Substitutions in a minibinder against a bacterial HTH cro/C1-type domain-containing protein

The site on this bacterial helix-turn-helix (HTH) cro/C1-type domain-containing protein mixes leucines, prolines and other nonpolar residues with aspartates and arginines. The problem for an 80-residue minibinder is to cover the greasy surface while leaving the charged and polar groups with either water or a partner. All structures and outcomes here are computed, and none has been checked by experiment.

Target sequence: MYLPRLRDLREDHDMTQAQIAAILGIDQRVYSIYETGKRDIPLPHLVTLADYYKVSTDYLLGREKS

Starting binder: GPPLTADEREEREMLEYARRILGAAGLLEADLDNPRIQEELREYGRRKYRDLSEAEKEYFVRWFKSVIAEEQERLRAAAQ

Predicted complex (target, then binder):
């Protein structure tokens, strides 16, 4: 499932994929697989990013306007 | 035995909640008994997601189905 708000939020914060991967405690190549939608990001990681970006998980899932 | 701590009770409640979501989505108990699947469920309980939105529930089910499909593929490959 492709979640375009992950890339949009990262770019809006001027961060690299490696920096986001470090926040999640995963390899940068694994984060790239999640951000491009090649594999579904696990819910625990989605929650971590929602907390980091100060948005809801529903927003990241495209179900909430922000 | 000794009574559960507050943290242990919350983890147990979140695990039961997660299993009910997956059961309502039609996942079989045999799939949920797989040690790899149980490890992912235990991680859910440790994170204490008490009030999932409808979108989060749908995503949770979708994600667990993909984990089960990957595990089934891994077992088939190991049997060759």
């Amino acid at each position: 499932m492709y979640l375009p708000r992950l890339r949009d939020l990262r770019e809006d914060h001027d961060m690299t994929q490696a920096q986001i991967a470090a926040i999640l405690g995963i390899d940068q190549r694994v984060y790239s697989i999640y951000e491009t939608g090649k594999r579904d990001i696990p819910l625990p990681h989605l929650v971590t990013l929602a907390d980091y970006y100060k948005v809801s998980t529903d927003y990241l899932l495209g179900r909430e306007k922000s | 035995g000794p009574p559960l701590t507050a943290d242990e009770r919350e983890e147990r409640e979140m695990l039961e909640y997660a299993r009910r979501i997956l059961g309502a989505a039609g996942l079989l108990e045999a799939d949920l008994d797989n040690p790899r699947i149980q490890e992912e469920l235990r991680e859910y309980g440790r994170r204490k997601y008490r009030d999932l939105s409808e979108a989060e529930k749908e995503y949770f089910v979708r994600w667990f189905k993909s984990v089960i499909a990957e595990e089934q593929e891994r077992l088939r490959a190991a049997a060759q």

In the starting model, the binder engages the target through helix 2, helix 3 and the loop between them. Substitutions always refer to the binder, and each mutant is compared with the parent sequence, the best design up to that point.

1. Evaluated L27V. This mutant is predicted to bind more strongly than the parent sequence. Neither leucine nor valine at this loop position keeps steady contact with the target, although binder Tyr59 now also reaches target Leu46. The benefit is presumably indirect, and Val27 is carried forward.

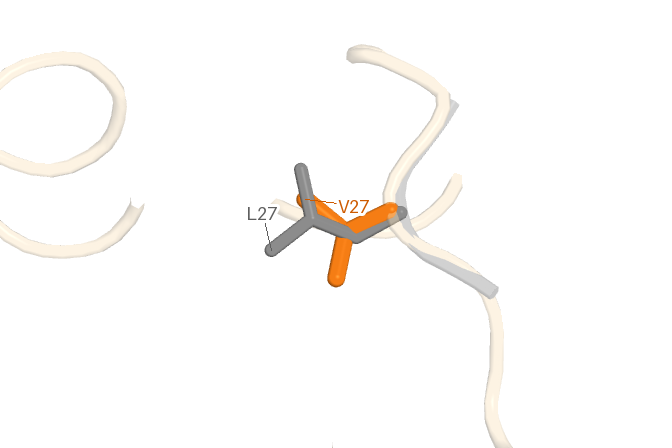
L27V, with no target residue near enough to draw; close-ups show the old side chain in gray, the new one in orange and target residues in blue. The close-ups each come from a single predicted structure, whose polar contacts are dashed; the discussion ignores those that don't recur across predictions.

2. Y59F appears detrimental to predicted binding. Binder Tyr59, in helix 3, lies against target Met1, Ile41, Leu43, Leu46 and Leu61 and hydrogen-bonds to the Ile41 backbone. Phenylalanine keeps the ring but lacks the hydroxyl, and the mutant cannot be placed reliably on the target. An aromatic ring may need that polar anchor to sit well here, but without a dependable model this remains a guess.

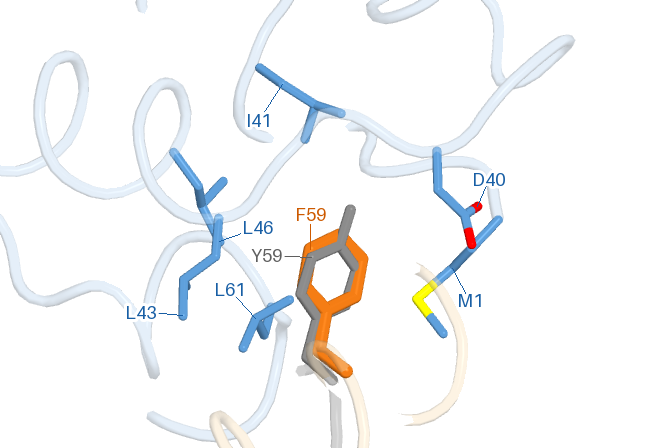
Y59F, with target Met1, Asp40, Ile41, Leu43, Leu46 and Leu61.

3. With F60R, computed target engagement is sharply reduced. Binder Phe60, in helix 3, rests on target Leu43, whereas the arginine mutant has no trustworthy bound arrangement. A charged group is probably a poor replacement for a nonpolar ring against leucine.

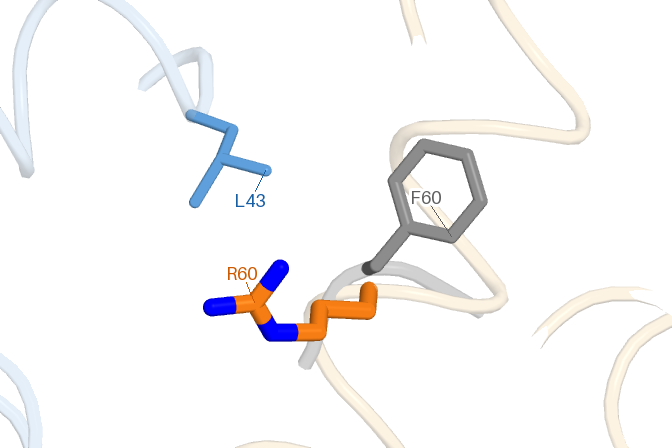
F60R beside target Leu43.

4. Given K48I, the mutant is expected to surpass the parent sequence in binding. Binder Lys48, in the loop after helix 2, has no lasting target contact, while isoleucine settles against target Leu43, Pro44 and Val47. A branched hydrocarbon plausibly covers this patch without the cost of pulling a charge out of water. Ile48 joins the parent sequence.

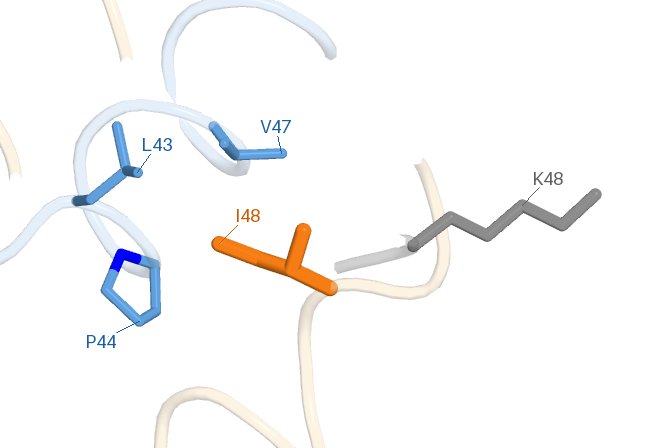
K48I, with target Leu43, Pro44 and Val47.

5. Evaluated L52F. This mutant is predicted to bind far more weakly than the parent sequence. Binder Leu52, in the same loop, leans on target Leu43, and so does the phenylalanine. The contacts therefore do not explain the loss, though a larger, flatter side chain may fit the space poorly.

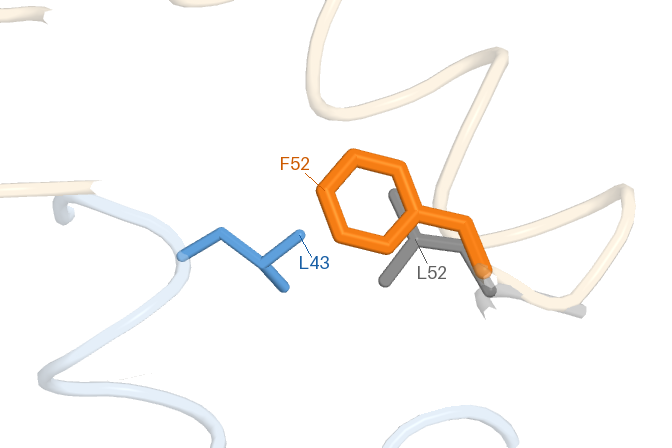
L52F next to target Leu43.

6. S53G appears strongly detrimental to modelled binding. Binder Ser53, in the loop just before helix 3, hydrogen-bonds to target Asp58; glycine cannot offer that hydroxyl and only grazes target Arg63. Binder Ala55 also leaves Arg63, and binder Tyr59 stops packing against target Ile41. Losing a polar anchor while making the backbone more flexible likely loosens this end of the helix.

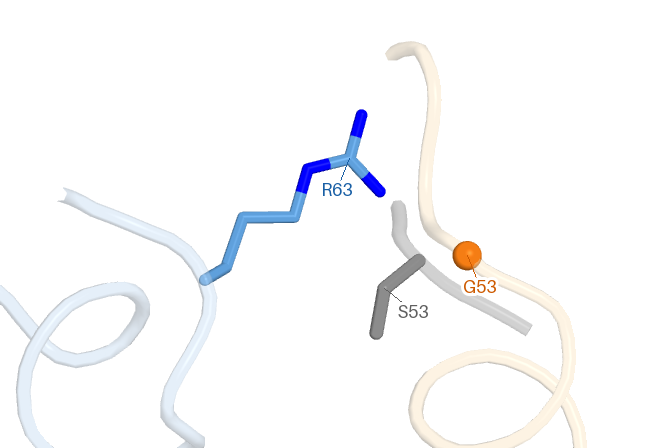
S53G, with target Arg63.

7. With Y49N, predicted target engagement improves. Binder loop residue Tyr49 lay against target Pro44 and Val47 in the starting design, but it has no steady contact in the current parent sequence, and neither does asparagine. Elsewhere, binder Arg36 approaches the like-charged target Arg39, and binder Tyr59 slips off target Leu43. These changes do not account for a gain; perhaps asparagine suits the loop's shape. Asn49 is retained.

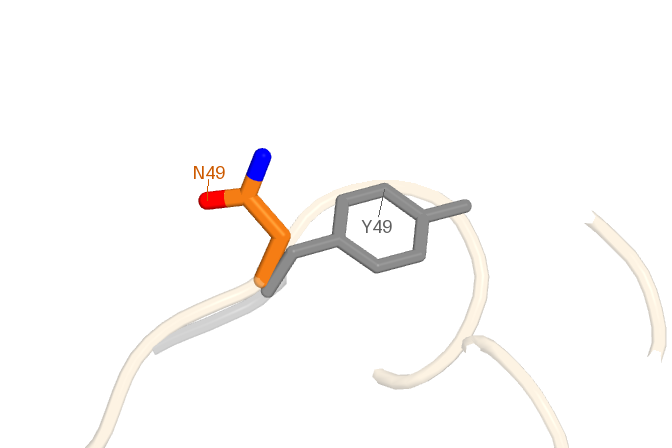
Y49N, with no target residue within drawing range.

8. Given R50K, the mutant is expected to fall far short of the parent sequence in binding. Binder loop residue Arg50 only brushes target Val47 and Thr57, and lysine makes no steady contact. Binder Ile48 and Tyr59 pick up target Leu43, but binder Leu52 loses it, and the hydrogen bond from binder Arg47 to target His45 disappears. Since the charge is unchanged, arginine's guanidinium group may help organize the loop.

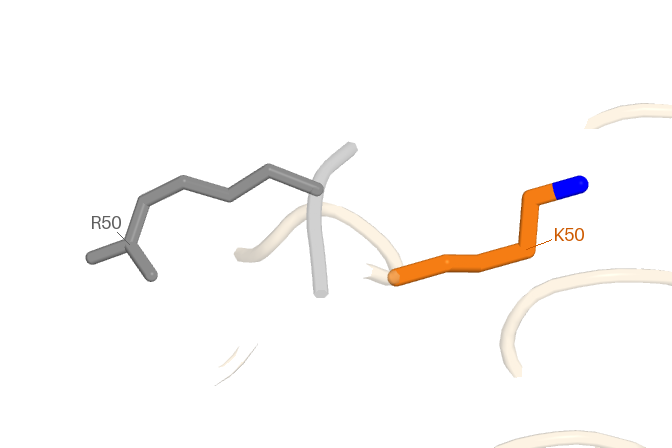
R50K, with no target residue close enough to show.

9. Evaluated Y17F. This mutant is predicted to bind more weakly than the parent sequence. Position 17, in helix 1, makes no steady target contact with either ring. Binder Tyr59 gains packing on target Leu43 and Leu46, while binder Trp63 loses its hydrogen bond to the target Asp40 backbone. These mixed, remote changes give no clear cause.

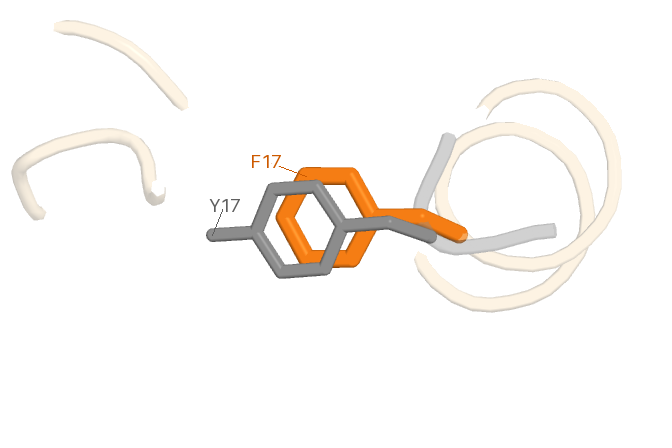
Y17F, with no target residue nearby to draw.

10. L52A appears highly detrimental to predicted binding. Alanine at this loop position no longer reaches target Leu43, and the binder shifts on the target. Binder Tyr44 gains packing on target Leu43 and Pro44, but binder Arg47 trades its hold on Pro44 for target Val47. Together with L52F, this suggests a space matched to leucine's size and shape.

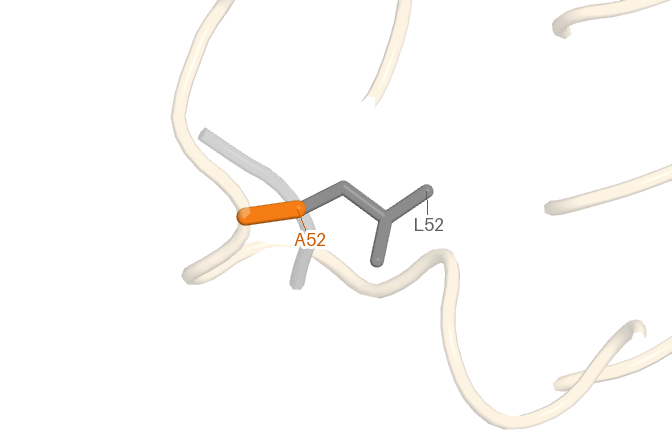
L52A, with no target residue in range of the close-up.

11. With Y59D, computed target engagement drops steeply. Binder Tyr59 currently contacts target Met1, Ile41 and Leu61 and keeps its hydrogen bond to the Ile41 backbone; with aspartate, no reliable complex emerges. A short carboxylate would cover little of this nonpolar surface and be costly to bury there.

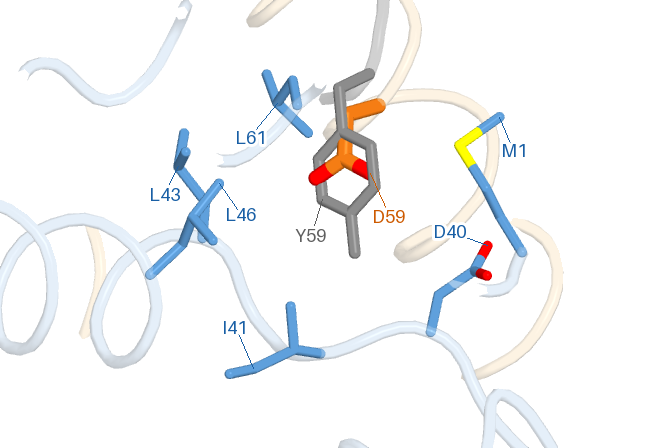
Y59D, with target Met1, Asp40, Ile41, Leu43, Leu46 and Leu61.

12. Given Y44W, the mutant is expected to bind much less well than the parent sequence. Binder Tyr44, in helix 2, lightly touches target Leu43 and Pro44, whereas tryptophan packs against Pro44 alone. The bulkier indole may be hard to accommodate, but the contacts do not explain so large a loss.

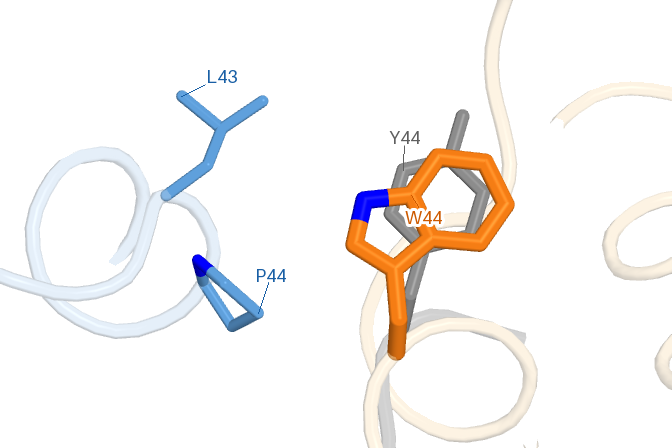
Y44W near target Leu43 and Pro44.

13. Evaluated F60Y. This mutant is predicted to bind far more weakly than the parent sequence. The ring in helix 3 still meets target Leu43, but the added hydroxyl finds no hydrogen-bond partner on the target, and binder Arg47 loses its bond to the target Pro44 backbone. Taken with F60R, this suggests that position 60 tolerates polar groups badly.

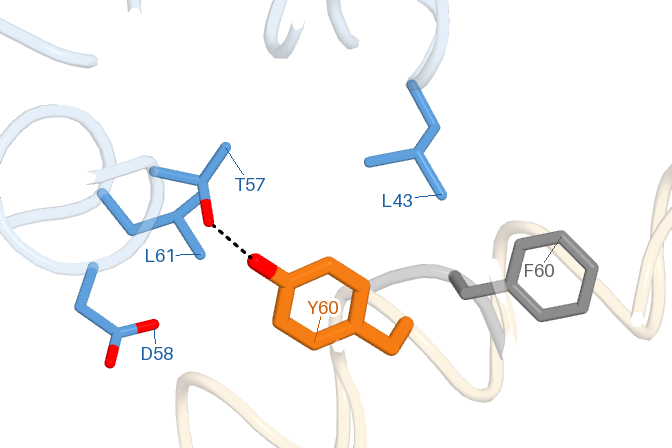
F60Y, with target Leu43, Thr57, Asp58 and Leu61.

14. R62F appears detrimental to modelled binding. Binder Arg62, in helix 3, lies along target Met1 and forms a salt bridge with target Asp40. Phenylalanine touches both but cannot pair with the charge, a likely cost. New contacts from binder Ala6 to target Asp27, and from binder Asp7 to target Ile33 and Arg39, evidently do not compensate, and binder Arg47 lets go of target Pro44.

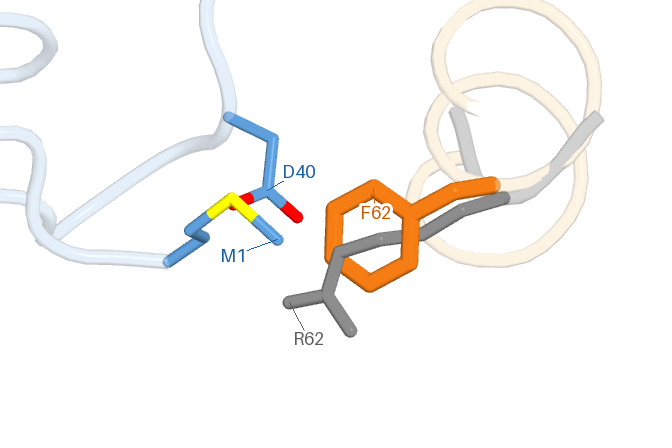
R62F, with target Met1 and Asp40.

15. With A55L, predicted target engagement is reduced. Binder Ala55, early in helix 3, sits against target Arg63, and leucine extends to target Asp58 and Leu61 as well. As with R62F, binder Ala6 and Asp7 gain contacts while binder Arg47 loses target Pro44. The larger side chain may crowd the charged edge of the site and disturb packing farther away.

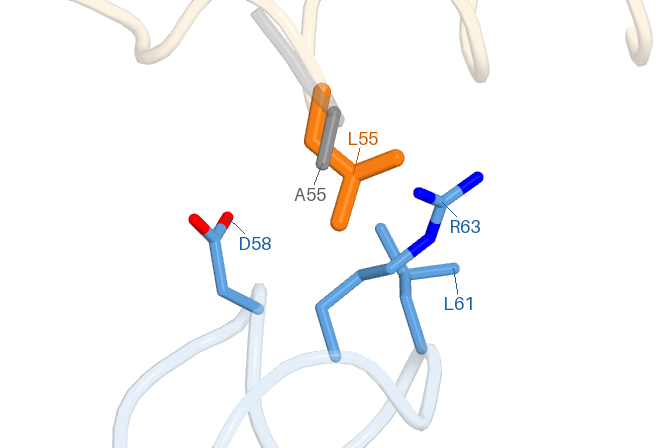
A55L among target Asp58, Leu61 and Arg63.

16. Given R47Q+W63L, the mutant is expected to trail the parent sequence in binding by a wide margin. In helix 2, binder Arg47 hydrogen-bonds to target His45, Thr48 and the Pro44 backbone; glutamine keeps only packing on Pro44. In helix 3, leucine preserves binder Trp63's packing on target Asp40 and Pro42 and adds Leu43, but forfeits the bond to the Asp40 backbone. Lost hydrogen bonds are a plausible cause, though neither substitution can be singled out.

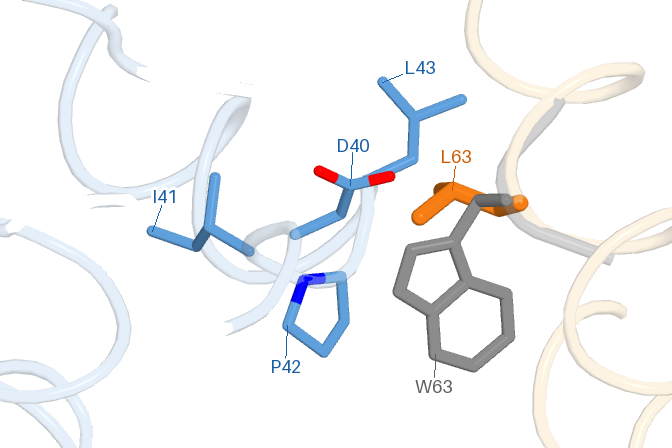
The W63L substitution, with target Asp40, Ile41, Pro42 and Leu43.

17. Evaluated Y44F+G45A. This mutant is predicted to bind more strongly than the parent sequence. In helix 2, binder Phe44 packs against target Leu43 and Pro44, which tyrosine only skimmed, while position 45 has no steady contact before or after. Binder Tyr59 regains target Leu43 and Leu46, although binder Trp63 loses its bond to the target Asp40 backbone. A less polar ring may suit the patch, and alanine generally stabilizes helices relative to glycine, but their contributions cannot be separated. Both are carried forward.

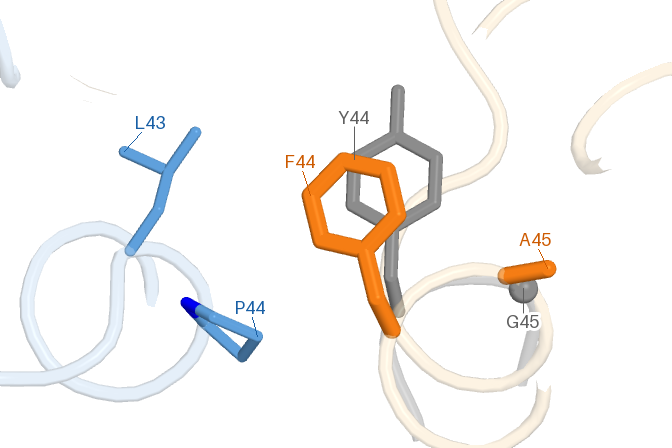
Y44F+G45A, with target Leu43 and Pro44.

18. Y59L appears roughly inconsequential for predicted binding. Leucine meets the same target residues as binder Tyr59 (Met1, Ile41, Leu43, Leu46 and Leu61), without the backbone hydrogen bond. Binder Ile48 and Glu56 gain target Leu43 as binder Phe60 loses it. The hydrogen bond is thus dispensable in this background, perhaps because leucine adapts to the surface better than a bare phenyl ring. The parent sequence keeps Tyr59.

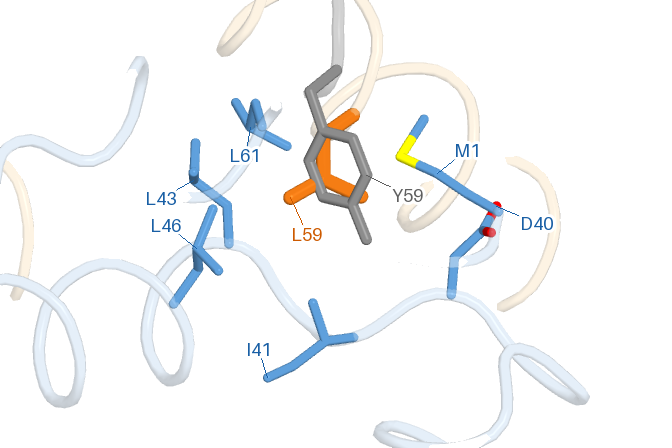
Y59L, with target Met1, Asp40, Ile41, Leu43, Leu46 and Leu61.

19. With R47Y+I48Y, computed target engagement is greatly reduced. Binder Tyr47, in helix 2, keeps arginine's contact with target Pro44 and its bond to Thr48 and adds Val47, but loses the bond to His45. Binder loop residue Tyr48 covers target Pro44 and Val47, as isoleucine does, and adds packing and a backbone hydrogen bond at Leu43. Binder Trp63 comes away from target Asp40. Adjacent large rings may strain the fit despite the extra contacts, but the blame cannot be assigned to either.

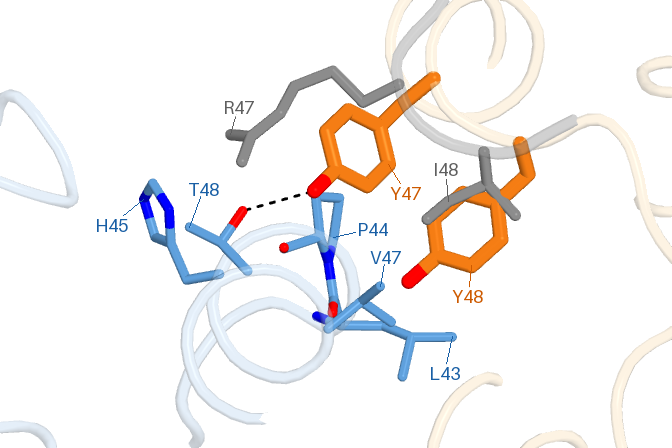
R47Y+I48Y, with target Leu43, Pro44, His45, Val47 and Thr48.

The best design overall is mutant 17, which carries L27V+Y44F+G45A+K48I+Y49N. It is predicted to bind far better than the starting design, and its interface is modelled with confidence.

Final binder: GPPLTADEREEREMLEYARRILGAAGVLEADLDNPRIQEELREFARRINRDLSEAEKEYFVRWFKSVIAEEQERLRAAAQ

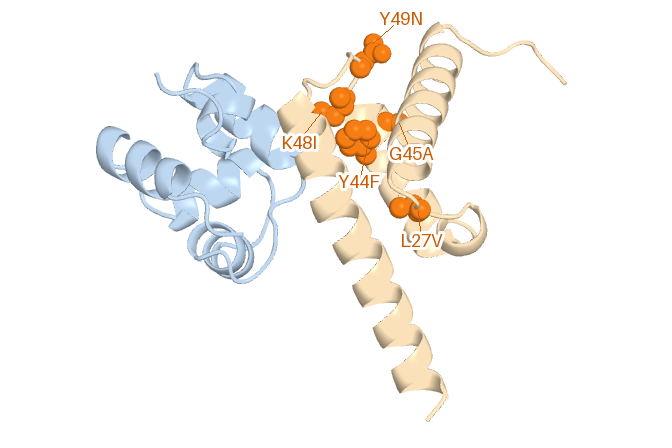
The whole final complex, with the target in pale blue, the binder in pale orange and side chains that differ from the start as orange spheres.

The predictions favor a closely fitted nonpolar cover over target Leu43, Pro44 and Val47, supplied by binder Phe44, Ile48, Leu52 and Phe60. Binder position 59 fills the adjoining surface around target Met1, Ile41, Leu46 and Leu61, where tyrosine or leucine serves, and binder Trp63 spans target Asp40, Pro42, Leu43 and Pro44.

Around this core, the models favor polar partners: binder Ser53 for target Asp58 and binder Arg62 for target Asp40. The best design also pairs binder Arg47 with target His45 and Thr48, binder Glu56 with target Thr57, and binder Glu58 and Glu70 with target Arg63 and Arg39 respectively, though none of these binder positions is varied alone. Binder Val27, Asn49, Arg50 and Tyr17 are preferred despite little or no direct contact.

The predictions disfavor aspartate or phenylalanine at binder position 59, polar groups at 60, a larger or smaller residue at 52, tryptophan at 44, glycine at 53 and added bulk at 55. On this target, matching size and polarity appears to matter more than simply adding contacts.